The target is a type II toxin-antitoxin system toxin of the RelE/ParE family from Veillonella caviae, possibly a single domain of it. The site is a mostly helical face, bordered by strand residues, where hydrophobic side chains lie among charged ones. The binder is an antibody Fv, numbered sequentially along each chain.

Target: MDTYKIERSDGFNNELQRHIWYIATQFSRDTAYKVLEKIEHSIMNLQYYPFMGAELKAKEIHTQNLRVLILEKLIIFYLVSEVTTTVHLISILDQRQDYENTLNGL

Starting design: VH: EVKLVESGGDLVKPGGSLKLSCAASGFSFSFYWMSWVRQTPDKRLEWVATIDVNGDETYYPDSVKGRFTISRDNAKNTLYLQIDSLKSEDTAIYFCARSFIFMPVDYWGQGTSVTVSS VL: DIVMTQSPATLSVTPGDRVSLSCRASQTFELEVHWYQQKSHESPRLLIKFNSSLHSGIPSRFSGSGSGSDFTLSINSVEPEDVGVYYCQNNEDYPYTFGGGTKLEIK

Predicted complex (target, then binder):
């Protein structure tokens, strides 16, 4: 069946690399490798199941139709375009962060 | 299944140029850094280039810096290596390699052969 | 650049033998190494990452150890299919250098 394309913002890419470096320095490089594999696997599932993440319904978040996928202690924020059959990865943040300001600055 | 398929290797004269290609499939190509690693006739392995996920950062050893240019086209899932000012010591099998930051090469292509001979 | 020196250059063994392959770095006490296997007419494949972590799908007879500048790949019972060349790699700092390889042969 048809699959969605995955597109990633520069913000998402930079945030992913920072999280991977953080895990490597605070835990181990092997742990960081395992986390990266899990993140990639979850992102590949969005190609087949673009709506699997829950809609974010927080009043203080102004971006419409933003979806979240929770993985380990990280939250992946994304949008789905049915018109272009594309999943847009917007941000990946630590669950403990106050992400309202970060997401609204998008 | 992850697949990396190199092409473009040839017999060339010193001073010549080639462009190698690597077609990627079975994984999210734009998620990974990519590298080129070559194997010389004496079976030694040498890393020769790395590129980040969107091509903003590239890395080379001194032995090829200024002569080799790594690039990628994420829309075509293709990695490239432009090799200029070829020298006899550039004779090798060139492997496409999947990587990420400090992580090891976890998948290798089958290689494409470059021979530099007068 | 970090020079990775592997020894021995060639190791001839009988199936069932326990073998150890050595990799020594020219400098650094925090270096981590990866190990690759290359069988005849094949591409290298990842065996051990980060000194001692067994890569997915690699038989448990392979193990890695070491720290500082001295690293070891061990095969606790060599099988005929293990014939090939084994490379260690520095993956801490650019340039990512490889050792010269150890060729494993069956007598």

At the start, VH F31 lay against target residues including L16, L36 and I43, while CDR-H3 covered I20, W21, A32 and Y33. VL met the target around R29, D30 and Y33. The structures and binding effects described here came from prediction, so they are plausible estimates and not measurements.

## Trial 1: VH 27

The first replacement was F to N at position 27 in CDR-H1, where the ring only grazed target E40 and M44. It was predicted to be deleterious and was dropped. N27 hydrogen-bonded to target Q47, but VH F31 lost target L36. The phenylalanine may have supported the loop's shape more than it bound the target.

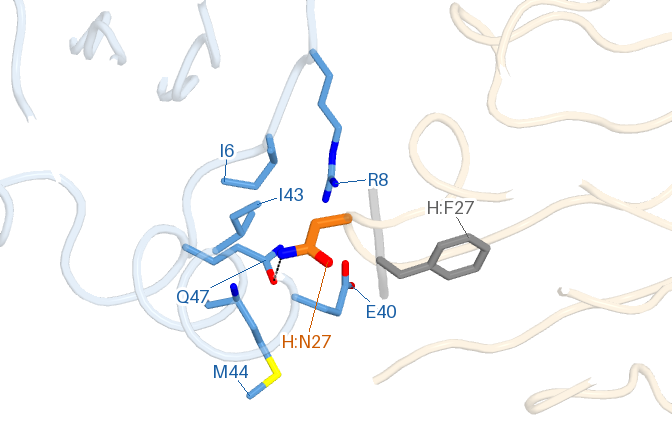
VH F27N near target E40, M44 and Q47, with the old side chain gray, the new one orange and target residues blue. Only one of the repeated predictions is pictured each time, with dashes for its possible hydrogen bonds; only those that persist from model to model count as bonds in the text.

## Trial 2: VH 101

In CDR-H3, I to Q at position 101 replaced a side chain resting against target Q17 and W21. The variant was expected to be a stronger binder and became the working design. Q101 only brushed those residues, and the pose shifted, bringing VH F31 against target N13 and Q17. A polar side chain may suit this spot, though the contacts did not clearly explain the gain.

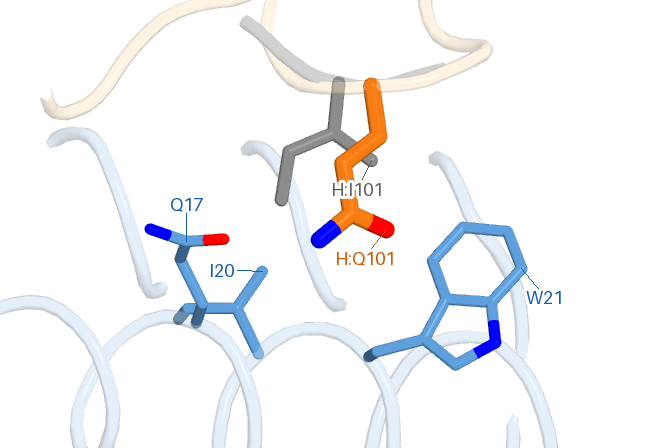
VH I101Q with target Q17, I20 and W21.

## Trial 3: VH 103

Next came M to L at position 103, whose methionine touched target R29 and Y33. This was predicted to be strongly deleterious and was discarded. Leucine kept only Y33, and VH F31 lost target L36. A long, flexible side chain probably fitted here better than a branched one.

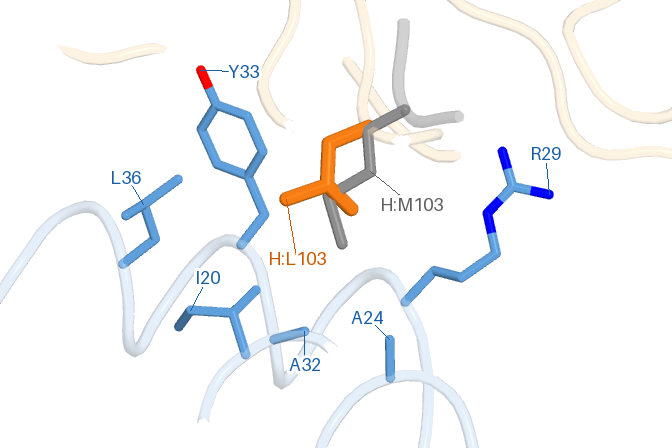
VH M103L among target R29, A32, Y33 and L36.

## Trial 4: VH 28 and VL 91

This trial combined S to I at position 28 of VH with N to D at position 91 of VL. The serine had contacted target R8 and hydrogen-bonded to N13; the asparagine had just reached target R29. Together they were predicted to be beneficial, and both entered the working design.

In a shifted pose, I28 nestled against target E40, I43 and M44, with a backbone hydrogen bond to E40, while D91 formed a salt bridge with R29. Either hydrophobic burial or charge pairing could have helped, and this trial could not separate them.

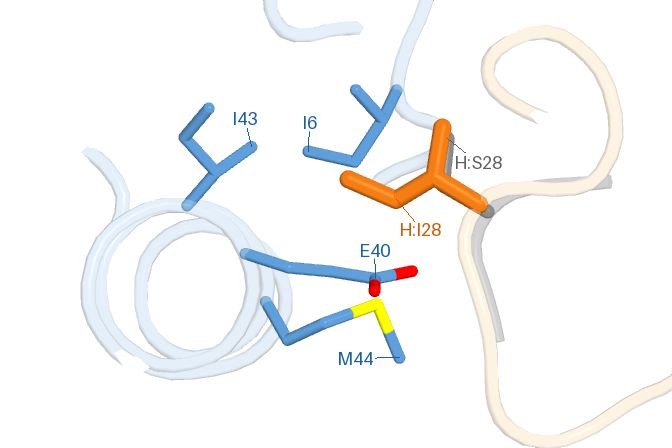
VH S28I with target I6, E40, I43 and M44.

## Trial 5: VH 98

At the base of CDR-H3, R to Y at position 98 replaced an arginine that made only glancing contact with target E40. A much weaker binder was expected, so the arginine stayed. Y98 had no persistent target contact, and VH N54 lost its hydrogen bond to target R8. The arginine may have braced the loop or offered a favorable charge near E40.

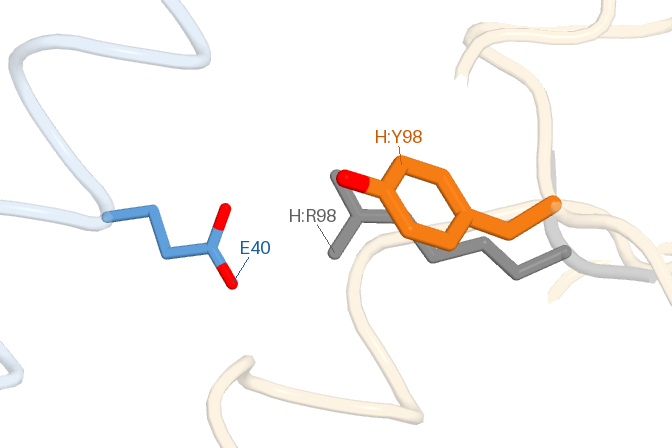
VH R98Y with target E40.

## Trial 6: VH 53

The CDR-H2 replacement V to P at position 53 changed a residue in light contact with target R8, N13 and Q17. It was predicted to be beneficial and joined the working design. The P53 backbone hydrogen-bonded to R8. Elsewhere, VH I28 reached target I6, VH W33 met target Q17, and VH Q101 bonded to the Q17 backbone. Proline plausibly held the loop in a shape suited to this face.

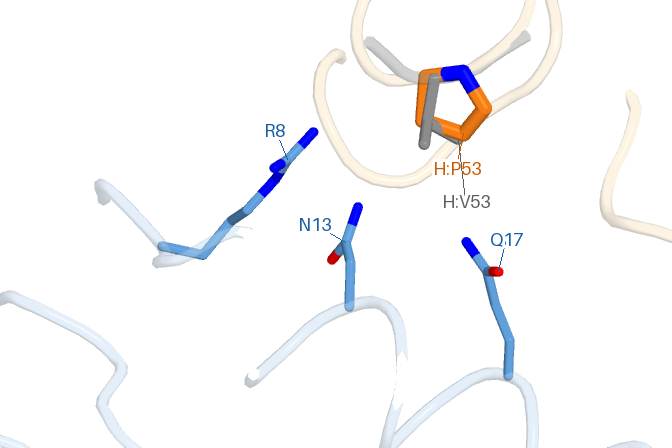
VH V53P with target R8, N13 and Q17.

## Trial 7: VH 106

D to M at position 106 replaced an aspartate that touched and hydrogen-bonded to target Y33. The variant was expected to be a far weaker binder and was set aside. Methionine still touched Y33 but lost the bond, and VH F100 lost target L16. The carboxylate probably mattered as a partner for the tyrosine hydroxyl, and perhaps for loop shape.

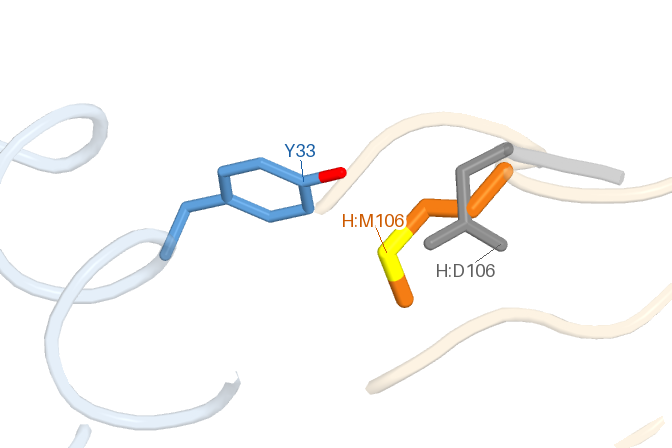
VH D106M beside target Y33.

## Trial 8: VH 31 and 53

F to Y at position 31 came with P to A at position 53. F31 had sat among target R8, F12, L16, I43 and L89, and the P53 backbone had bonded to R8. The pair was predicted to be strongly deleterious, and neither was kept.

The pose shifted: Y31 lay against target N13, L16 and Q17, hydrogen-bonding to N13, while A53 made no lasting contact. The hydroxyl may have been unwelcome in the hydrophobic pocket, but losing the proline could also have been responsible.

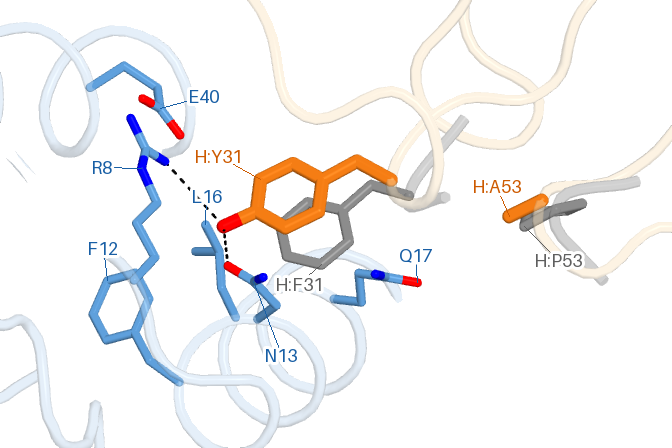
VH F31Y and P53A with target R8, F12, N13, L16 and Q17.

## Trial 9: VH 28

I to S at position 28 restored the original residue in place of one contacting target I6, E40, I43 and M44. The result was expected to be a weaker binder, so isoleucine remained. Serine returned to target R8 and N13, and VH S30 lost its backbone bonds to them. Since VL D91 was still present, this supported a contribution from I28 itself.

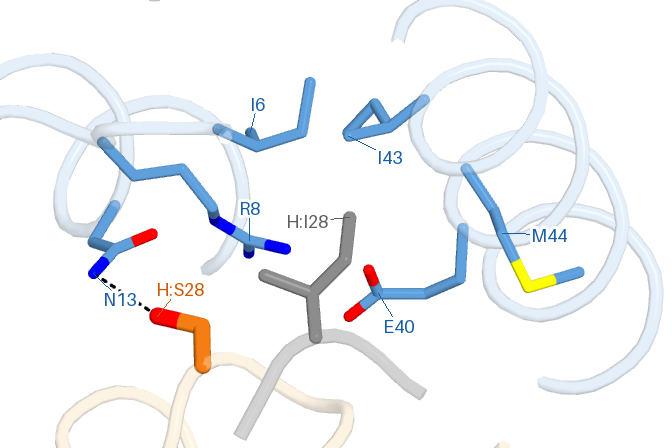
VH I28S with target I6, R8, N13, E40, I43 and M44.

## Trial 10: VH 102

F to W at position 102 enlarged a ring lying against target I20, W21, A24 and R29. The replacement was predicted to be roughly neutral and was not adopted. Tryptophan kept A24 and R29 and exchanged I20 and W21 for A32, apparently trading one patch for a comparable one.

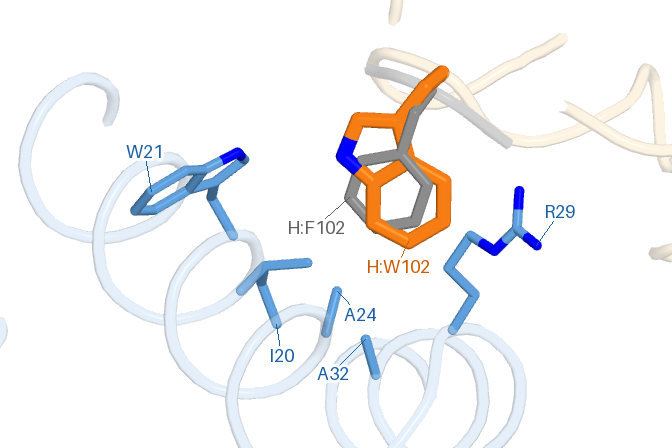
VH F102W among target I20, W21, A24, R29 and A32.

## Trial 11: VH 31

F to N at position 31 put a small amide in place of the ring surrounded by target R8, F12, L16, I43 and L89. This was expected to be a much weaker binder and was dropped. No reliable pose emerged, so new contacts could not be assigned. Asparagine was presumably too small and polar for the pocket.

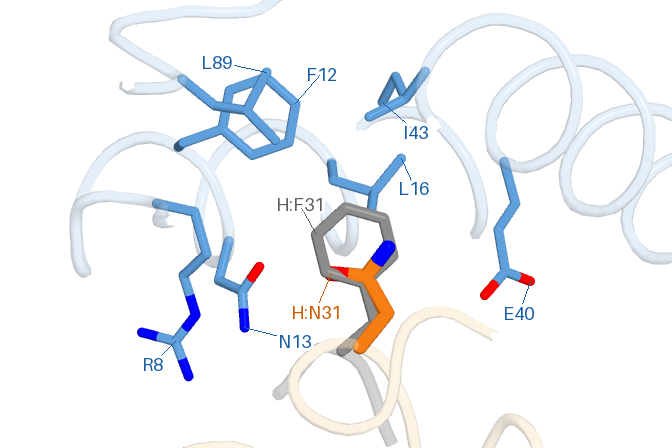
VH F31N laid onto the earlier pose, with target R8, F12, L16, I43 and L89.

## Trial 12: VH 31

F to H at position 31 offered the same target pocket a smaller, polar ring. It was predicted to be strongly deleterious, and F31 stayed. Again the binder could not be placed with confidence. Aromaticity alone seemed insufficient, suggesting that the pocket needed hydrophobic bulk.

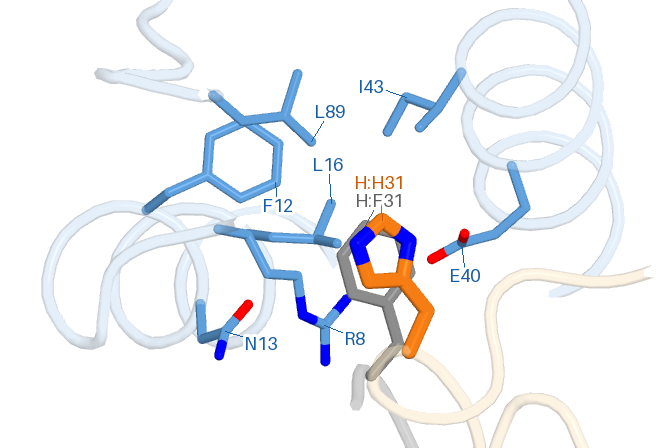
VH F31H with target R8, F12, L16, I43 and L89.

## Trial 13: VH 100 and 106

This trial paired F to Y at position 100 with D to Y at position 106. F100 had contacted target L16, Q17, I20 and L36, while D106 had bonded to target Y33. A far weaker binder was expected, and both were discarded.

Y100 kept I20 but moved toward target A24, R29, A32 and Y33, and Y106 touched Y33 without bonding to it. Losing the aspartate had already been costly in trial 7, so the effect of Y100 itself remained unclear.

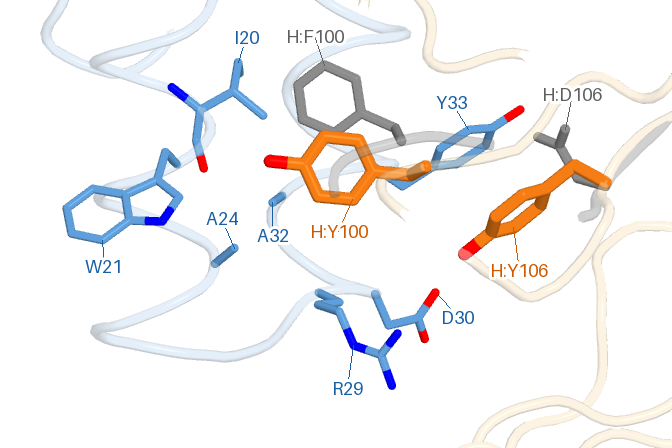
VH F100Y and D106Y with target I20, A24, R29, A32 and Y33.

## Trial 14: VH 98 and 102

R to P at position 98 accompanied F to Y at position 102. The arginine had skimmed target E40, and the phenylalanine had covered target I20, W21, A24 and R29. The combination was predicted to be strongly deleterious and was not kept.

P98 had no stable target contact, while Y102 touched W21 and made a backbone hydrogen bond to R29. Given trial 5, removing the arginine might have been enough to explain the loss, although the tyrosine was never tested alone.

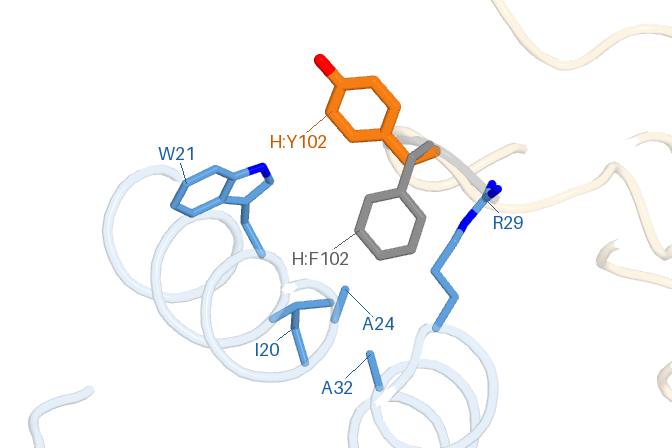
VH F102Y with target I20, W21, A24, R29 and A32.

## Trial 15: VL 32

In CDR-L1, E to M at position 32 replaced a glutamate that formed a salt bridge with target R29. The variant was expected to be a much weaker binder, so E32 stayed. Methionine found no lasting contact, and even the distant VH F31 lost target L89. The charge pair probably helped hold the whole Fv in position.

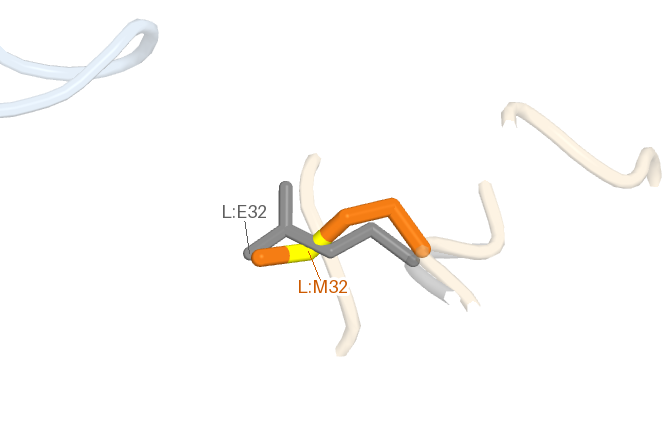
VL E32M, with no target residue close enough to be drawn.

## Trial 16: VH 28

I to A at position 28 shortened the side chain lying against target I6, E40, I43 and M44. This was predicted to be deleterious and was dropped. Alanine touched only target R8, and CDR-H1 rearranged much as it had with serine. That pointed to a need for hydrophobic reach, beyond simply being nonpolar.

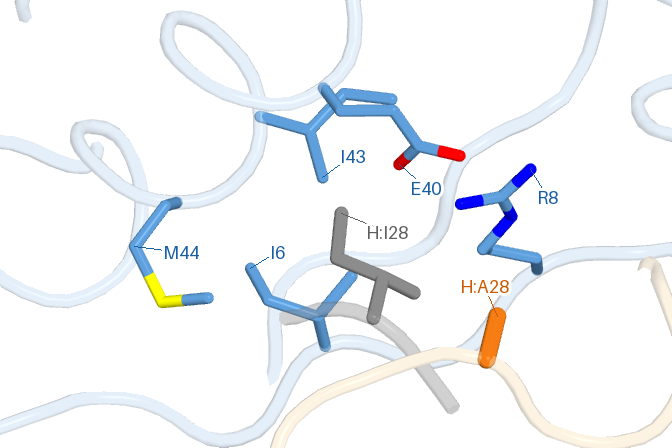
VH I28A with target I6, R8, E40, I43 and M44.

## Trial 17: VH 32 and 54

Y to F at position 32 was combined with N to D at position 54. Y32 had hydrogen-bonded to target E40, and N54 to target R8. The double variant was expected to be a far weaker binder and was set aside.

F32 lay against target L36 and E40 without the bond. D54 formed a salt bridge with R8 and bonded to target N13, but VH S30 and F31 lost R8. Either the missing hydroxyl or competition for R8 could have outweighed the new charge pair.

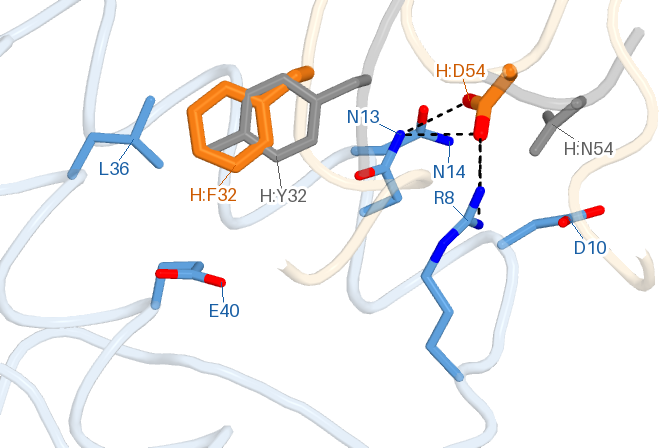
VH Y32F and N54D with target R8, D10, N13, L36 and E40.

## Trial 18: VH 54

N to A at position 54 removed the amide that hydrogen-bonded to target R8. It was predicted to be deleterious, so asparagine remained. Alanine made no persistent contact, and VH F31 also lost R8. The amide may have helped hold the arginine against that ring.

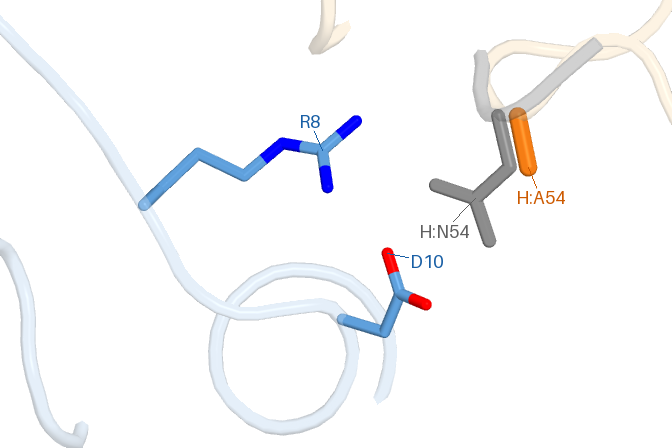
VH N54A near target R8 and D10.

## The final design

The best design was the working design from trial 6, carrying VH S28I, V53P and I101Q and VL N91D. It had a confidently modelled interface and was expected to be a much stronger binder than the start.

Final design: VH: EVKLVESGGDLVKPGGSLKLSCAASGFIFSFYWMSWVRQTPDKRLEWVATIDPNGDETYYPDSVKGRFTISRDNAKNTLYLQIDSLKSEDTAIYFCARSFQFMPVDYWGQGTSVTVSS VL: DIVMTQSPATLSVTPGDRVSLSCRASQTFELEVHWYQQKSHESPRLLIKFNSSLHSGIPSRFSGSGSGSDFTLSINSVEPEDVGVYYCQNDEDYPYTFGGGTKLEIK

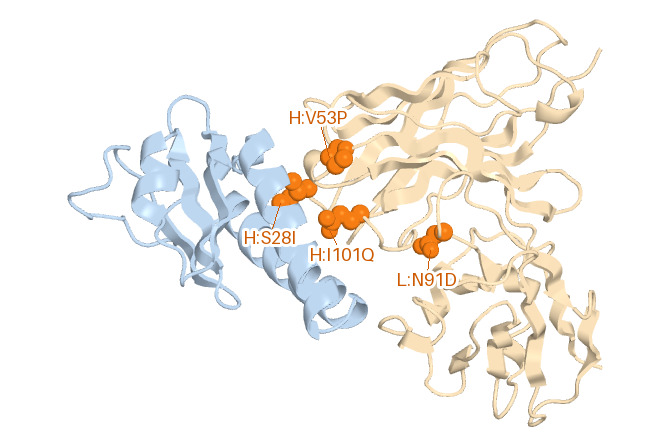
The whole final complex, with the target pale blue, the binder pale orange and side chains that differ from the start as orange spheres.

## What the predictions favored

The predictions favored hydrophobic anchors surrounded by specific polar partners. VH 31 wanted phenylalanine against target F12, L16, I43 and L89, and VH 28 a sizeable hydrophobe against I6, I43 and M44. In CDR-H3, F100 covered target L16, I20 and L36, position 102 accepted phenylalanine or tryptophan, and position 103 preferred methionine to leucine.

Around these, the predictions favored VH P53 and N54 at target R8, VH Q101 at Q17, an aspartate at VH 106 for Y33, and a glutamate at VL 32 for R29. VL D91 was carried along, but its own contribution was never isolated.

The changes to avoid were polar residues at VH 31, small ones at VH 28, and hydrophobic replacements for those acidic partners. VH F27 and R98 were also best left alone, despite having little direct contact with the target.